A binder for this site on a Streptomyces cyclic nucleotide-binding domain protein has to satisfy two kinds of chemistry at once. Nonpolar side chains on the target's strands and loops offer surface to bury, but they lie among arginines, a lysine and acidic residues that are costly to take out of water without a suitable partner. The structures and binding effects described here are all inferred by computation, and none has been observed experimentally.

The target sequence is: MSEDRAFSVRTLRDLVSDEAWAGLTRYPCRTYPAAKTLLWQGRHGTHVLALISGMVKVVRTDRDGRQRLLAFRGPGEILGEMALQHGGERLADVRTMSECKASVVLAEDFHRLVHDHQLAYPLAVLASSRLREQTEVVDGAVHERLAMALLRLVKVSGGVRSFSLTREELAQHIGVSRDTVSKALTHLGPGQVQFARNRIHVTSVEALRRTLGLSSDE

The starting binder, a 63-residue miniprotein, is: MRLKDYTDEELTAAYGRRFGASPSPADLELLRKMMGYPEVFKDDPDVDLAELLEIARQYRAAQ

In silico complex, binder last:
């Protein structure tokens, strides 16, 4: 058995007890279609979402209207919690990439759960991990950053290999042009990744790991 | 019809028709809070009054 420290992605569910997670997810679950904005940048934070299934992307729009894709999130994550902590406004859009199911927890009940289950430390660990992820996404050679982003997608999705995702969105994520992403995907080759206009498919997780110098023994 | 256009009288009647009892003041307060949350209930074209009533009832039970 091996451990991949470079891609040690942890969700809130991983950091809390089963009881704490059950406390969040006993609240009503809603099903959302793909391509829906669940939380809107700039709006006042009234609730959090506990993501039960599906994938979302976190997108921030700057003053010039340019978009940055900050993160991908999958099952076990908490969404929108920072607005409840720092000043009331959502810092980014949260948009579905697939059908999603999420529990809706209003701010007052979320704060009670944080107190009752002592979630402040797990939330701080999560915030620290998310900050580290942001610095790693723009570090290194483009094909390495792209390989890391693809491996993270597979990990956070629980093993999904095919994503409704454009090269422009990948470019927004790793901080390069769409043409640079296309060149890097071609460099990785069809044995590692295949792409079409609205779809990215990871052909081989092991090949991507070898490109990064990673080992299954780690 | 938009969810915000329902009066308290209309909500009370719809709640009674669906659940067989009048809503408490706390039930009405939650319904109004949820109608005012634009990211989940307000302006969501896939939510109708029947769905809102069910979500609110389930939410009260979870509190």
């Amino acid at each position: 058995m091996s451990e991949d420290r470079a891609f040690s992605v942890r969700t809130l569910r991983d950091l809390v007890s089963d009881e704490a997670w059950a406390g969040l997810t006993r609240y009503p679950c809603r099903t959302y279609p793909a391509a829906k904005t669940l939380l809107w940048q700039g709006r006042h934070g009234t609730h959090v979402l506990a993501l039960i299934s599906g994938m979302v992307k976190v997108v921030r729009t700057d003053r010039d209207g340019r978009q940055r894709l900050l993160a991908f999130r999958g099952p076990g994550e908490i969404l929108g919690e920072m607005a409840l902590q720092h000043g009331g406004e959502r810092l980014a859009d949260v948009r579905t990439m697939s059908e999603c199911k999420a529990s809706v927890v209003l701010a007052e009940d979320f704060h009670r759960l944080v107190h009752d289950h002592q979630l402040a430390y797990p939330l701080a660990v999560l915030a620290s991990s998310r900050l580290r992820e942001q610095t790693e996404v723009v570090d290194g050679a483009v094909h390495e950053r792209l390989a890391m982003a693809l491996l993270r997608l597979v990990k956070v999705s629980g093993g999904v290999r095919s994503f409704s995702l454009t090269r422009e969105e990948l470019a927004q994520h790793i901080g390069v042009s769409r043409d640079t992403v296309s060149k890097a995907l071609t460099h990785l080759g069809p044995g590692q990744v295949q792409f079409a206009r609205n779809r990215i498919h990871v052909t081989s997780v092991e090949a991507l790991r070898r490109t990064l110098g990673l080992s299954s023994d780690e | 019809m938009r969810l915000k256009d329902y009066t308290d009288e209309e909500l009370t009647a719809a709640y009674g028709r669906r659940f067989g009892a009048s809503p408490s003041p706390a039930d009405l307060e939650l319904l109004r809070k949820m109608m005012g949350y634009p990211e989940v209930f307000k302006d969501d074209p896939d939510v109708d009054l029947a769905e809102l009533l069910e979500i609110a009832r389930q939410y009260r039970a979870a509190q």

The binder meets the target through its second and third helices and adjoining loops. Each design alters one residue of the best design so far, initially this starting sequence.

The first design changes tyrosine 59 to arginine in the third helix. The tyrosine lies against the target's Tyr27, Pro28, Leu106 and Asp109, and hydrogen-bonds to Asp109 and the Leu106 backbone. In complex with the target, this variant is predicted to lose much affinity. No reliable binding mode emerges. Arginine could in principle pair with the aspartate, but it probably cannot replace a flat ring against the nonpolar neighbors.

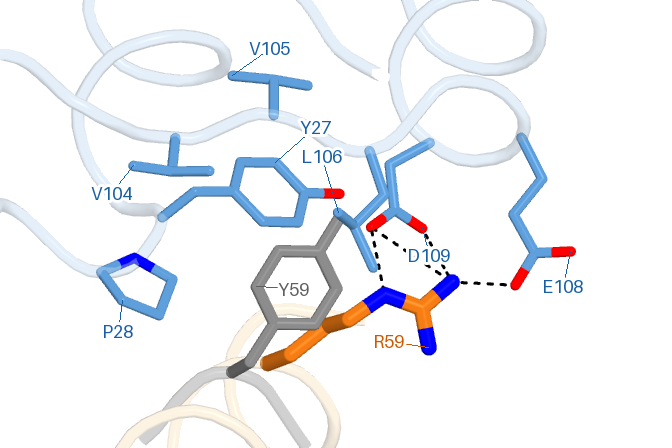
Tyrosine 59 to arginine near the target's Tyr27, Pro28, Leu106 and Asp109, with the old side chain gray, the new one orange and target residues blue. Each close-up shows one of several predicted models, with close polar atoms joined by dashes; the discussion ignores those that don't recur across predictions.

Changing tyrosine 59 to methionine puts a flexible, nonpolar chain in place of the same ring and hydroxyl. The predicted affinity is severely compromised, and the binder cannot be placed with confidence. Hydrophobicity alone seems insufficient here.

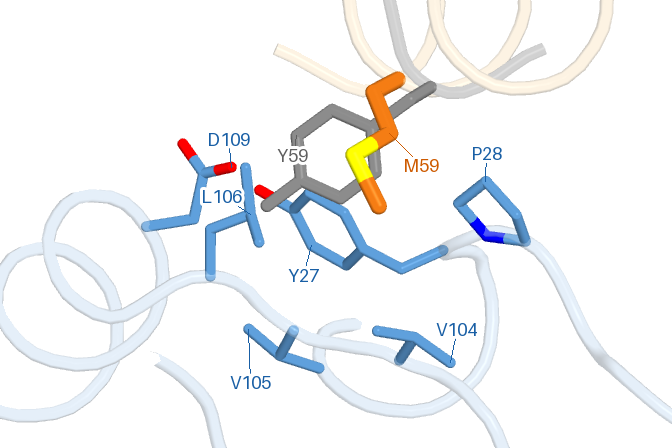
Tyrosine 59 to methionine, with the target's Tyr27, Pro28, Leu106 and Asp109.

The next design changes tyrosine 59 to tryptophan, presenting a larger aromatic group to those target residues. This variant shows far poorer modelled binding, again without a dependable pose. The site may need both the dimensions of tyrosine and the placement of its hydroxyl, so the tyrosine stays.

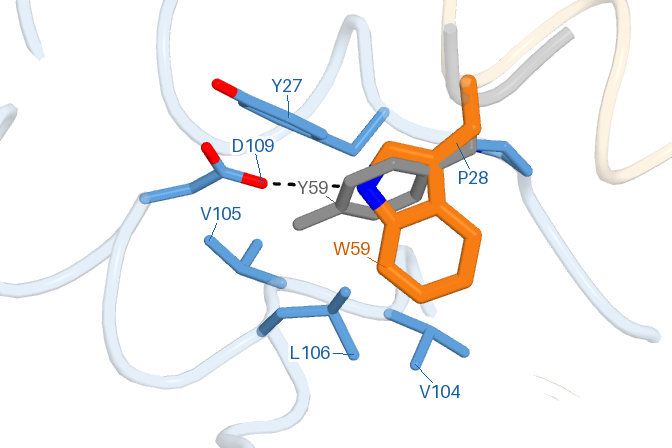
Tyrosine 59 to tryptophan, with the target's Tyr27, Pro28, Leu106 and Asp109.

Earlier in the same helix, changing glutamate 51 to tyrosine replaces a residue that forms a salt bridge with the target's Arg30. In the calculations, this appears to weaken binding greatly. The complex has no well-defined arrangement. The charge pair is necessarily gone, but the difficulty may instead be fitting a bulky ring beside the arginine.

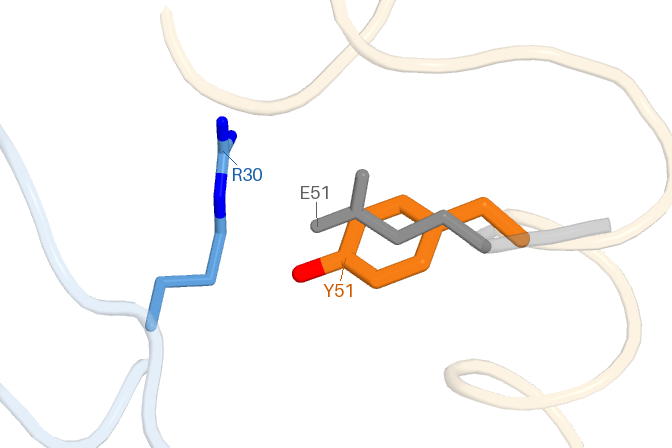
Glutamate 51 to tyrosine beside the target's Arg30.

In the second helix, changing phenylalanine 41 to leucine alters a side chain that only grazes the target's Arg30. The predicted association is on par with that of the best design so far. Leucine is just as peripheral, although the binder's Glu39 loses a hydrogen bond to the backbone of the target's Trp40. The ring seems to contribute little in this pose, and the change is not kept.

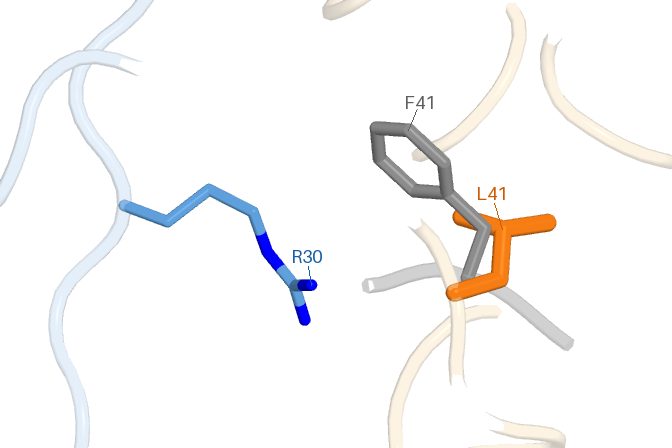
Phenylalanine 41 to leucine near the target's Arg30.

Changing glutamate 39 to arginine reverses a charge in the second helix. The glutamate touches the target's Leu39, Trp40, Arg43 and His47, with that hydrogen bond to Trp40 and a salt bridge to Arg90. The change is predicted to be strongly affinity-enhancing, and it is carried forward. Arg39 gives up all those contacts and makes only a backbone hydrogen bond to the target's Arg30. Meanwhile the binder's Phe41 gains packing on the target's Val104 and Leu106, and its Asp43 pairs with Arg30, while its Val40, Gln58 and Ala62 each lose a contact. The benefit plausibly comes from this reorganized interface more than from the arginine side chain itself.

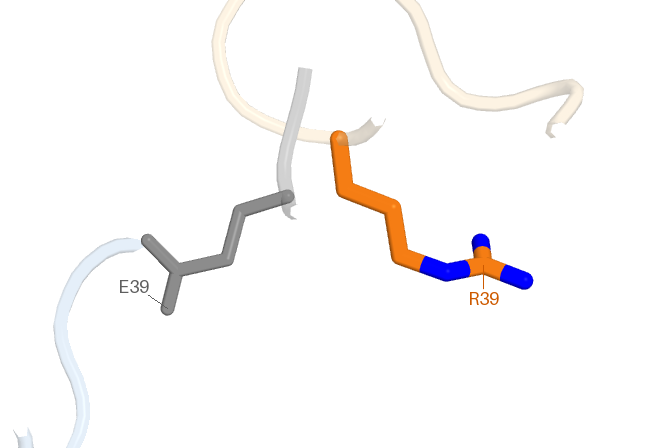
Glutamate 39 to arginine, with the old binder laid onto the new pose and no target residue close enough to draw.

On this new background, changing valine 40 to isoleucine adds one carbon to a residue that rests on the target's His47 and hydrogen-bonds through its backbone to Arg30. The computed affinity is clearly reduced. Isoleucine keeps both interactions, so the contacts do not explain the loss, though a tight fit around valine is possible.

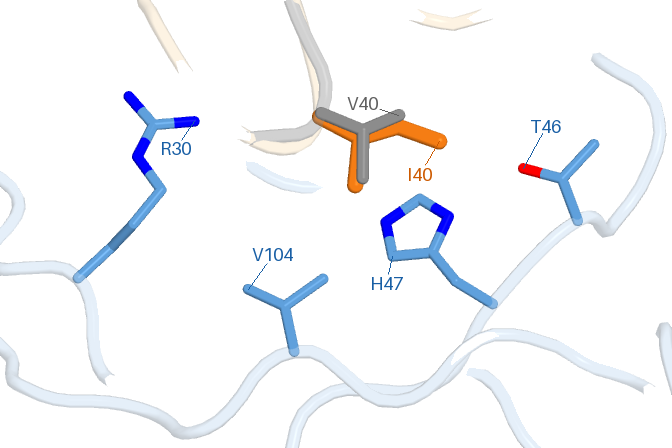
Valine 40 to isoleucine among the target's Arg30, Thr46, His47 and Val104.

The following design changes leucine 28 to arginine, at a second-helix position with no persistent target contact. The variant shows poorer predicted binding. Arginine does not engage the target either, but the binder's Arg39 and Val40 lose their backbone hydrogen bonds to the target's Arg30, and its Tyr37 leaves Thr46. New packing by the binder's Pro38 and Phe41 apparently does not compensate, and the effect is presumably indirect.

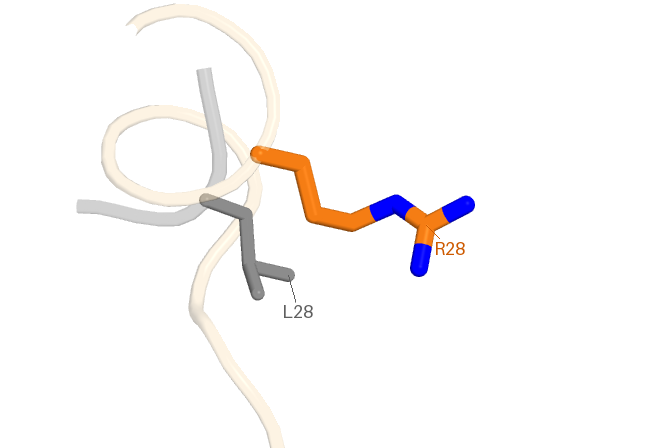
Leucine 28 to arginine, with no target residue close enough to draw.

Changing alanine 56 to glycine removes a third-helix methyl group that likewise has no lasting contact with the target. Computationally, this appears to compromise binding severely. The pose shifts, the binder's Asp44 and Asp46 gain salt bridges, and both backbone hydrogen bonds to the target's Arg30 disappear, as does the packing of the binder's Phe41 on the target's Leu106. Glycine is a poor helix former and may loosen the helix that presents Tyr59.

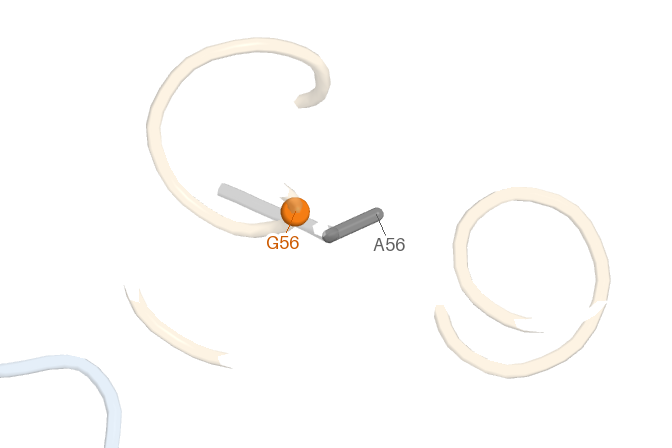
Alanine 56 to glycine, with no target residue close enough to draw.

Near the start of that helix, changing alanine 50 to aspartate alters another residue that does not regularly touch the target. The modelled association is about level with that of the best design so far. Aspartate finds no target partner and probably faces solvent, so the alanine is retained.

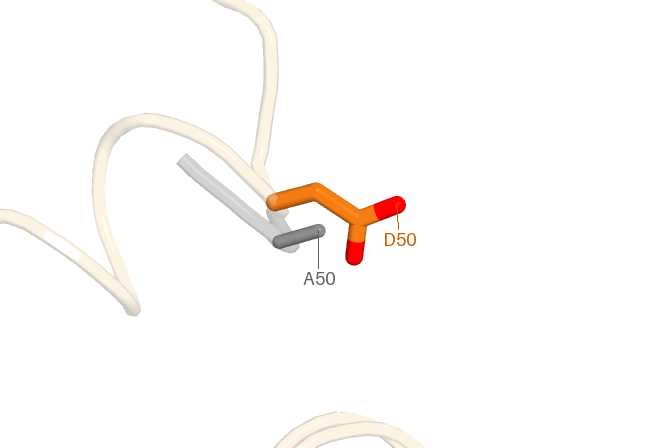
Alanine 50 to aspartate, with no target residue close enough to draw.

Changing valine 40 to methionine lengthens the side chain that sits on the target's His47, at the position whose backbone bonds to Arg30. The prediction is a large reduction in affinity. Methionine keeps both contacts and also reaches the target's Val104 and Leu106, and the binder's Ala62 regains a backbone hydrogen bond to Arg26. However, the binder's Phe41 loses Leu106, suggesting that the longer chain competes with its neighbor for the same surface.

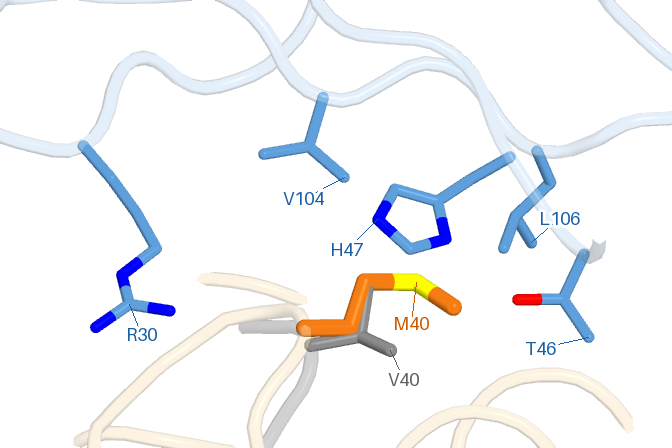
Valine 40 to methionine among the target's Arg30, His47, Val104 and Leu106.

The next design changes proline 23 to aspartate in the loop before the second helix, where the proline has no stable target contact. The predicted affinity is greatly improved, and this change joins Arg39 in the best design so far. Asp23 also stays clear of the target, but the pose shifts. The binder's Arg32 now pairs with the target's Glu108, and its Tyr37 gains the target's Pro28 while leaving Thr46. This comes despite the loss of both backbone hydrogen bonds to Arg30 and the approach of the binder's Glu29 to the like-charged Glu108. Replacing a rigid proline may let the helix settle differently, although the contacts do not establish the mechanism.

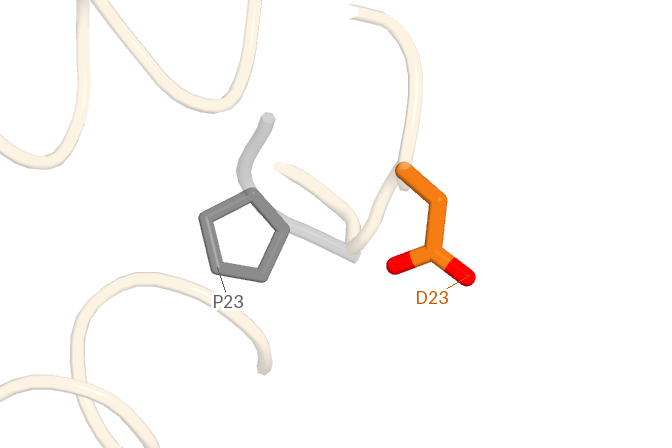
Proline 23 to aspartate, with the old binder laid onto the new pose and no target residue close enough to draw.

Changing arginine 39 to glutamate then restores the starting residue, at a position that now has no regular target contact. This variant shows much poorer computed binding and no trustworthy pose. Asp23 therefore seems to depend on Arg39, or at least on the absence of glutamate there, for reasons the contacts leave open.

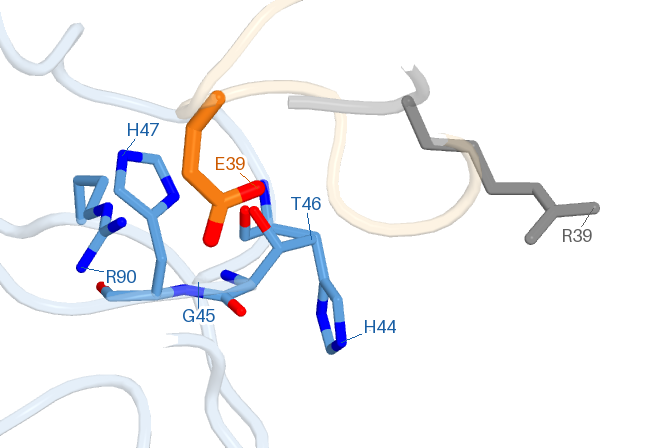
Arginine 39 to glutamate, with the variant laid onto the earlier design's pose near the target's His44, Thr46, His47 and Arg90.

Changing glutamate 51 to glutamine removes the charge from a salt bridge with the target's Arg30 while preserving side-chain size. The change appears neutral for predicted binding and is not adopted. Glutamine only brushes Arg30, and the binder's Asp44 loses its own bridge to that residue. These charge pairs seem dispensable, which points to bulk or shape as the likelier problem with tyrosine at this position.

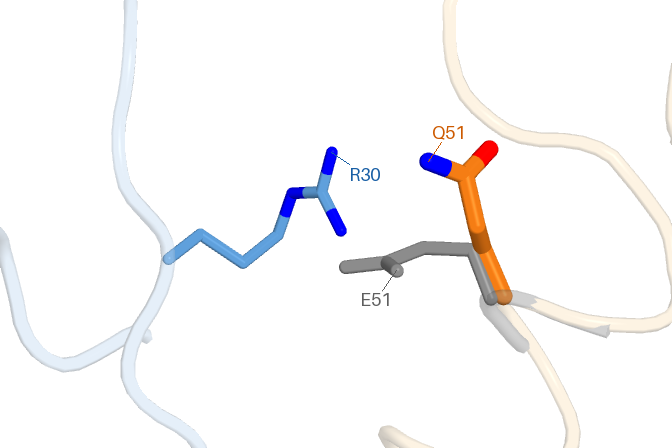
Glutamate 51 to glutamine beside the target's Arg30.

Another design changes tyrosine 59 to lysine. In the current pose the tyrosine contacts the target's Tyr27, Pro28 and Asp109 and hydrogen-bonds to the last. Association is predicted to be strongly disfavored relative to the best design so far, and no credible complex results. As with arginine, a positive charge offered to Asp109 seems no substitute for the phenol ring.

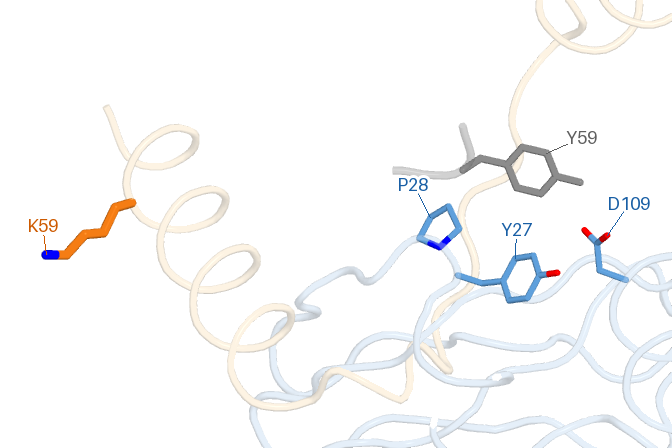
Tyrosine 59 to lysine, with the variant laid onto the earlier design's pose near the target's Tyr27, Pro28 and Asp109.

Changing phenylalanine 41 to tyrosine adds a hydroxyl to a ring that now lies against the target's Arg30 and Val104. The change is computed to be sharply affinity-reducing, leaving the pose uncertain. The hydroxyl may be crowded, or buried without a partner. The earlier tolerance of leucine, also nonpolar, belongs to a pose in which this position was marginal.

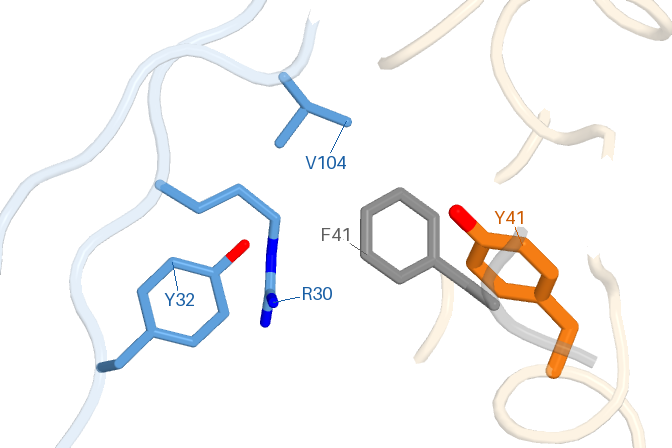
Phenylalanine 41 to tyrosine, with the variant laid onto the earlier design's pose near the target's Arg30, Tyr32 and Val104.

Changing tyrosine 37 to valine shortens a second-helix residue that covers the target's Pro28, Val104 and Leu106 and hydrogen-bonds to the Val104 backbone. The expected affinity falls steeply. Valine scarcely reaches Leu106, and the binder's Arg32, Gln58 and Ala62 lose contacts as well, although its Tyr59 regains the target's Leu106. The ring probably anchors this helix on the nonpolar patch.

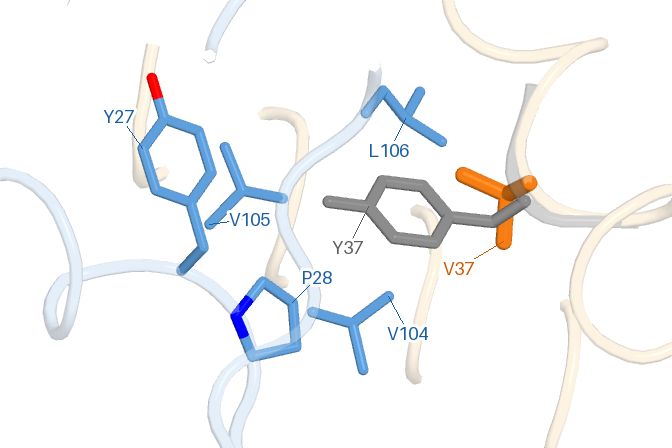
Tyrosine 37 to valine, with the target's Pro28, Val104 and Leu106.

Changing valine 40 to glycine removes the side chain that rests on the target's His47. The variant shows far poorer predicted binding, with no convincing placement. Lost packing and a more flexible helix could both contribute. Together with isoleucine and methionine, this suggests a position sized for valine.

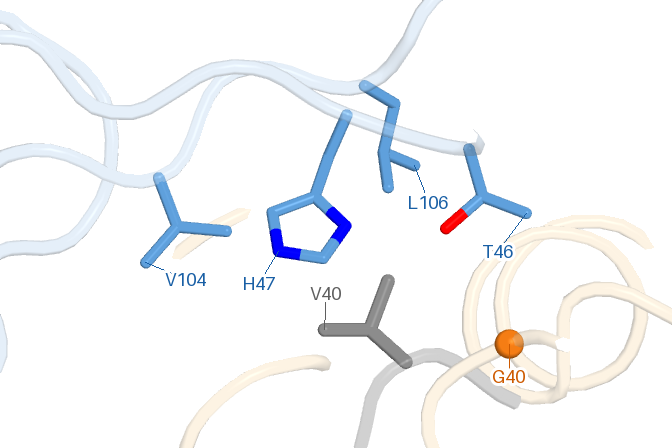
Valine 40 to glycine near the target's Thr46, His47, Val104 and Leu106.

The best design overall combines glutamate 39 to arginine with proline 23 to aspartate. It is predicted to bind far better than the starting design, with a confidently modelled interface.

Its sequence is: MRLKDYTDEELTAAYGRRFGASDSPADLELLRKMMGYPRVFKDDPDVDLAELLEIARQYRAAQ

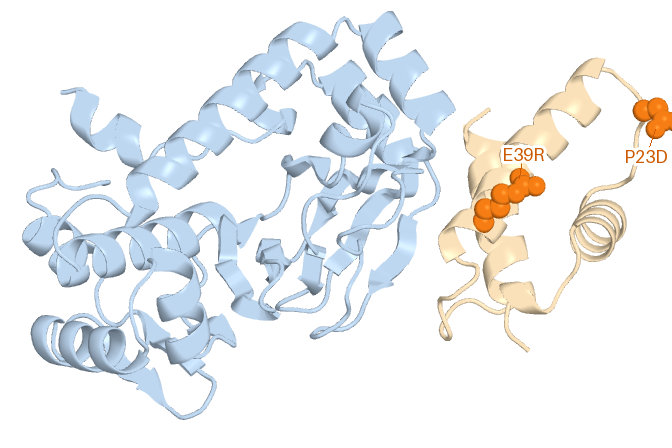
The final complex, with the target pale blue, the binder pale orange and the side chains that differ from the start as orange spheres.

For this target, the predictions favor a binder with two tyrosines flanking the target's Pro28: Tyr37, which covers Val104 and Leu106 and bonds to the Val104 backbone, and Tyr59, which contacts Tyr27 and bonds to Asp109. They also favor a compact valine at binder position 40 against the target's His47, and a nonpolar side chain at 41, here phenylalanine, against Arg30 and Val104. Around this core, the binder's Arg32 pairs with the target's Glu108, and its acidic residues meet Arg30 and Lys36, although a neutral amide serves about as well at position 51. Arg39 and Asp23 are preferred without steadily touching the target, probably because they influence the pose. The predictions argue against replacing either tyrosine, resizing Val40, adding a hydroxyl at 41 or a ring at 51, restoring glutamate at 39, and placing arginine at 28 or glycine at 56, even when such a change adds contacts.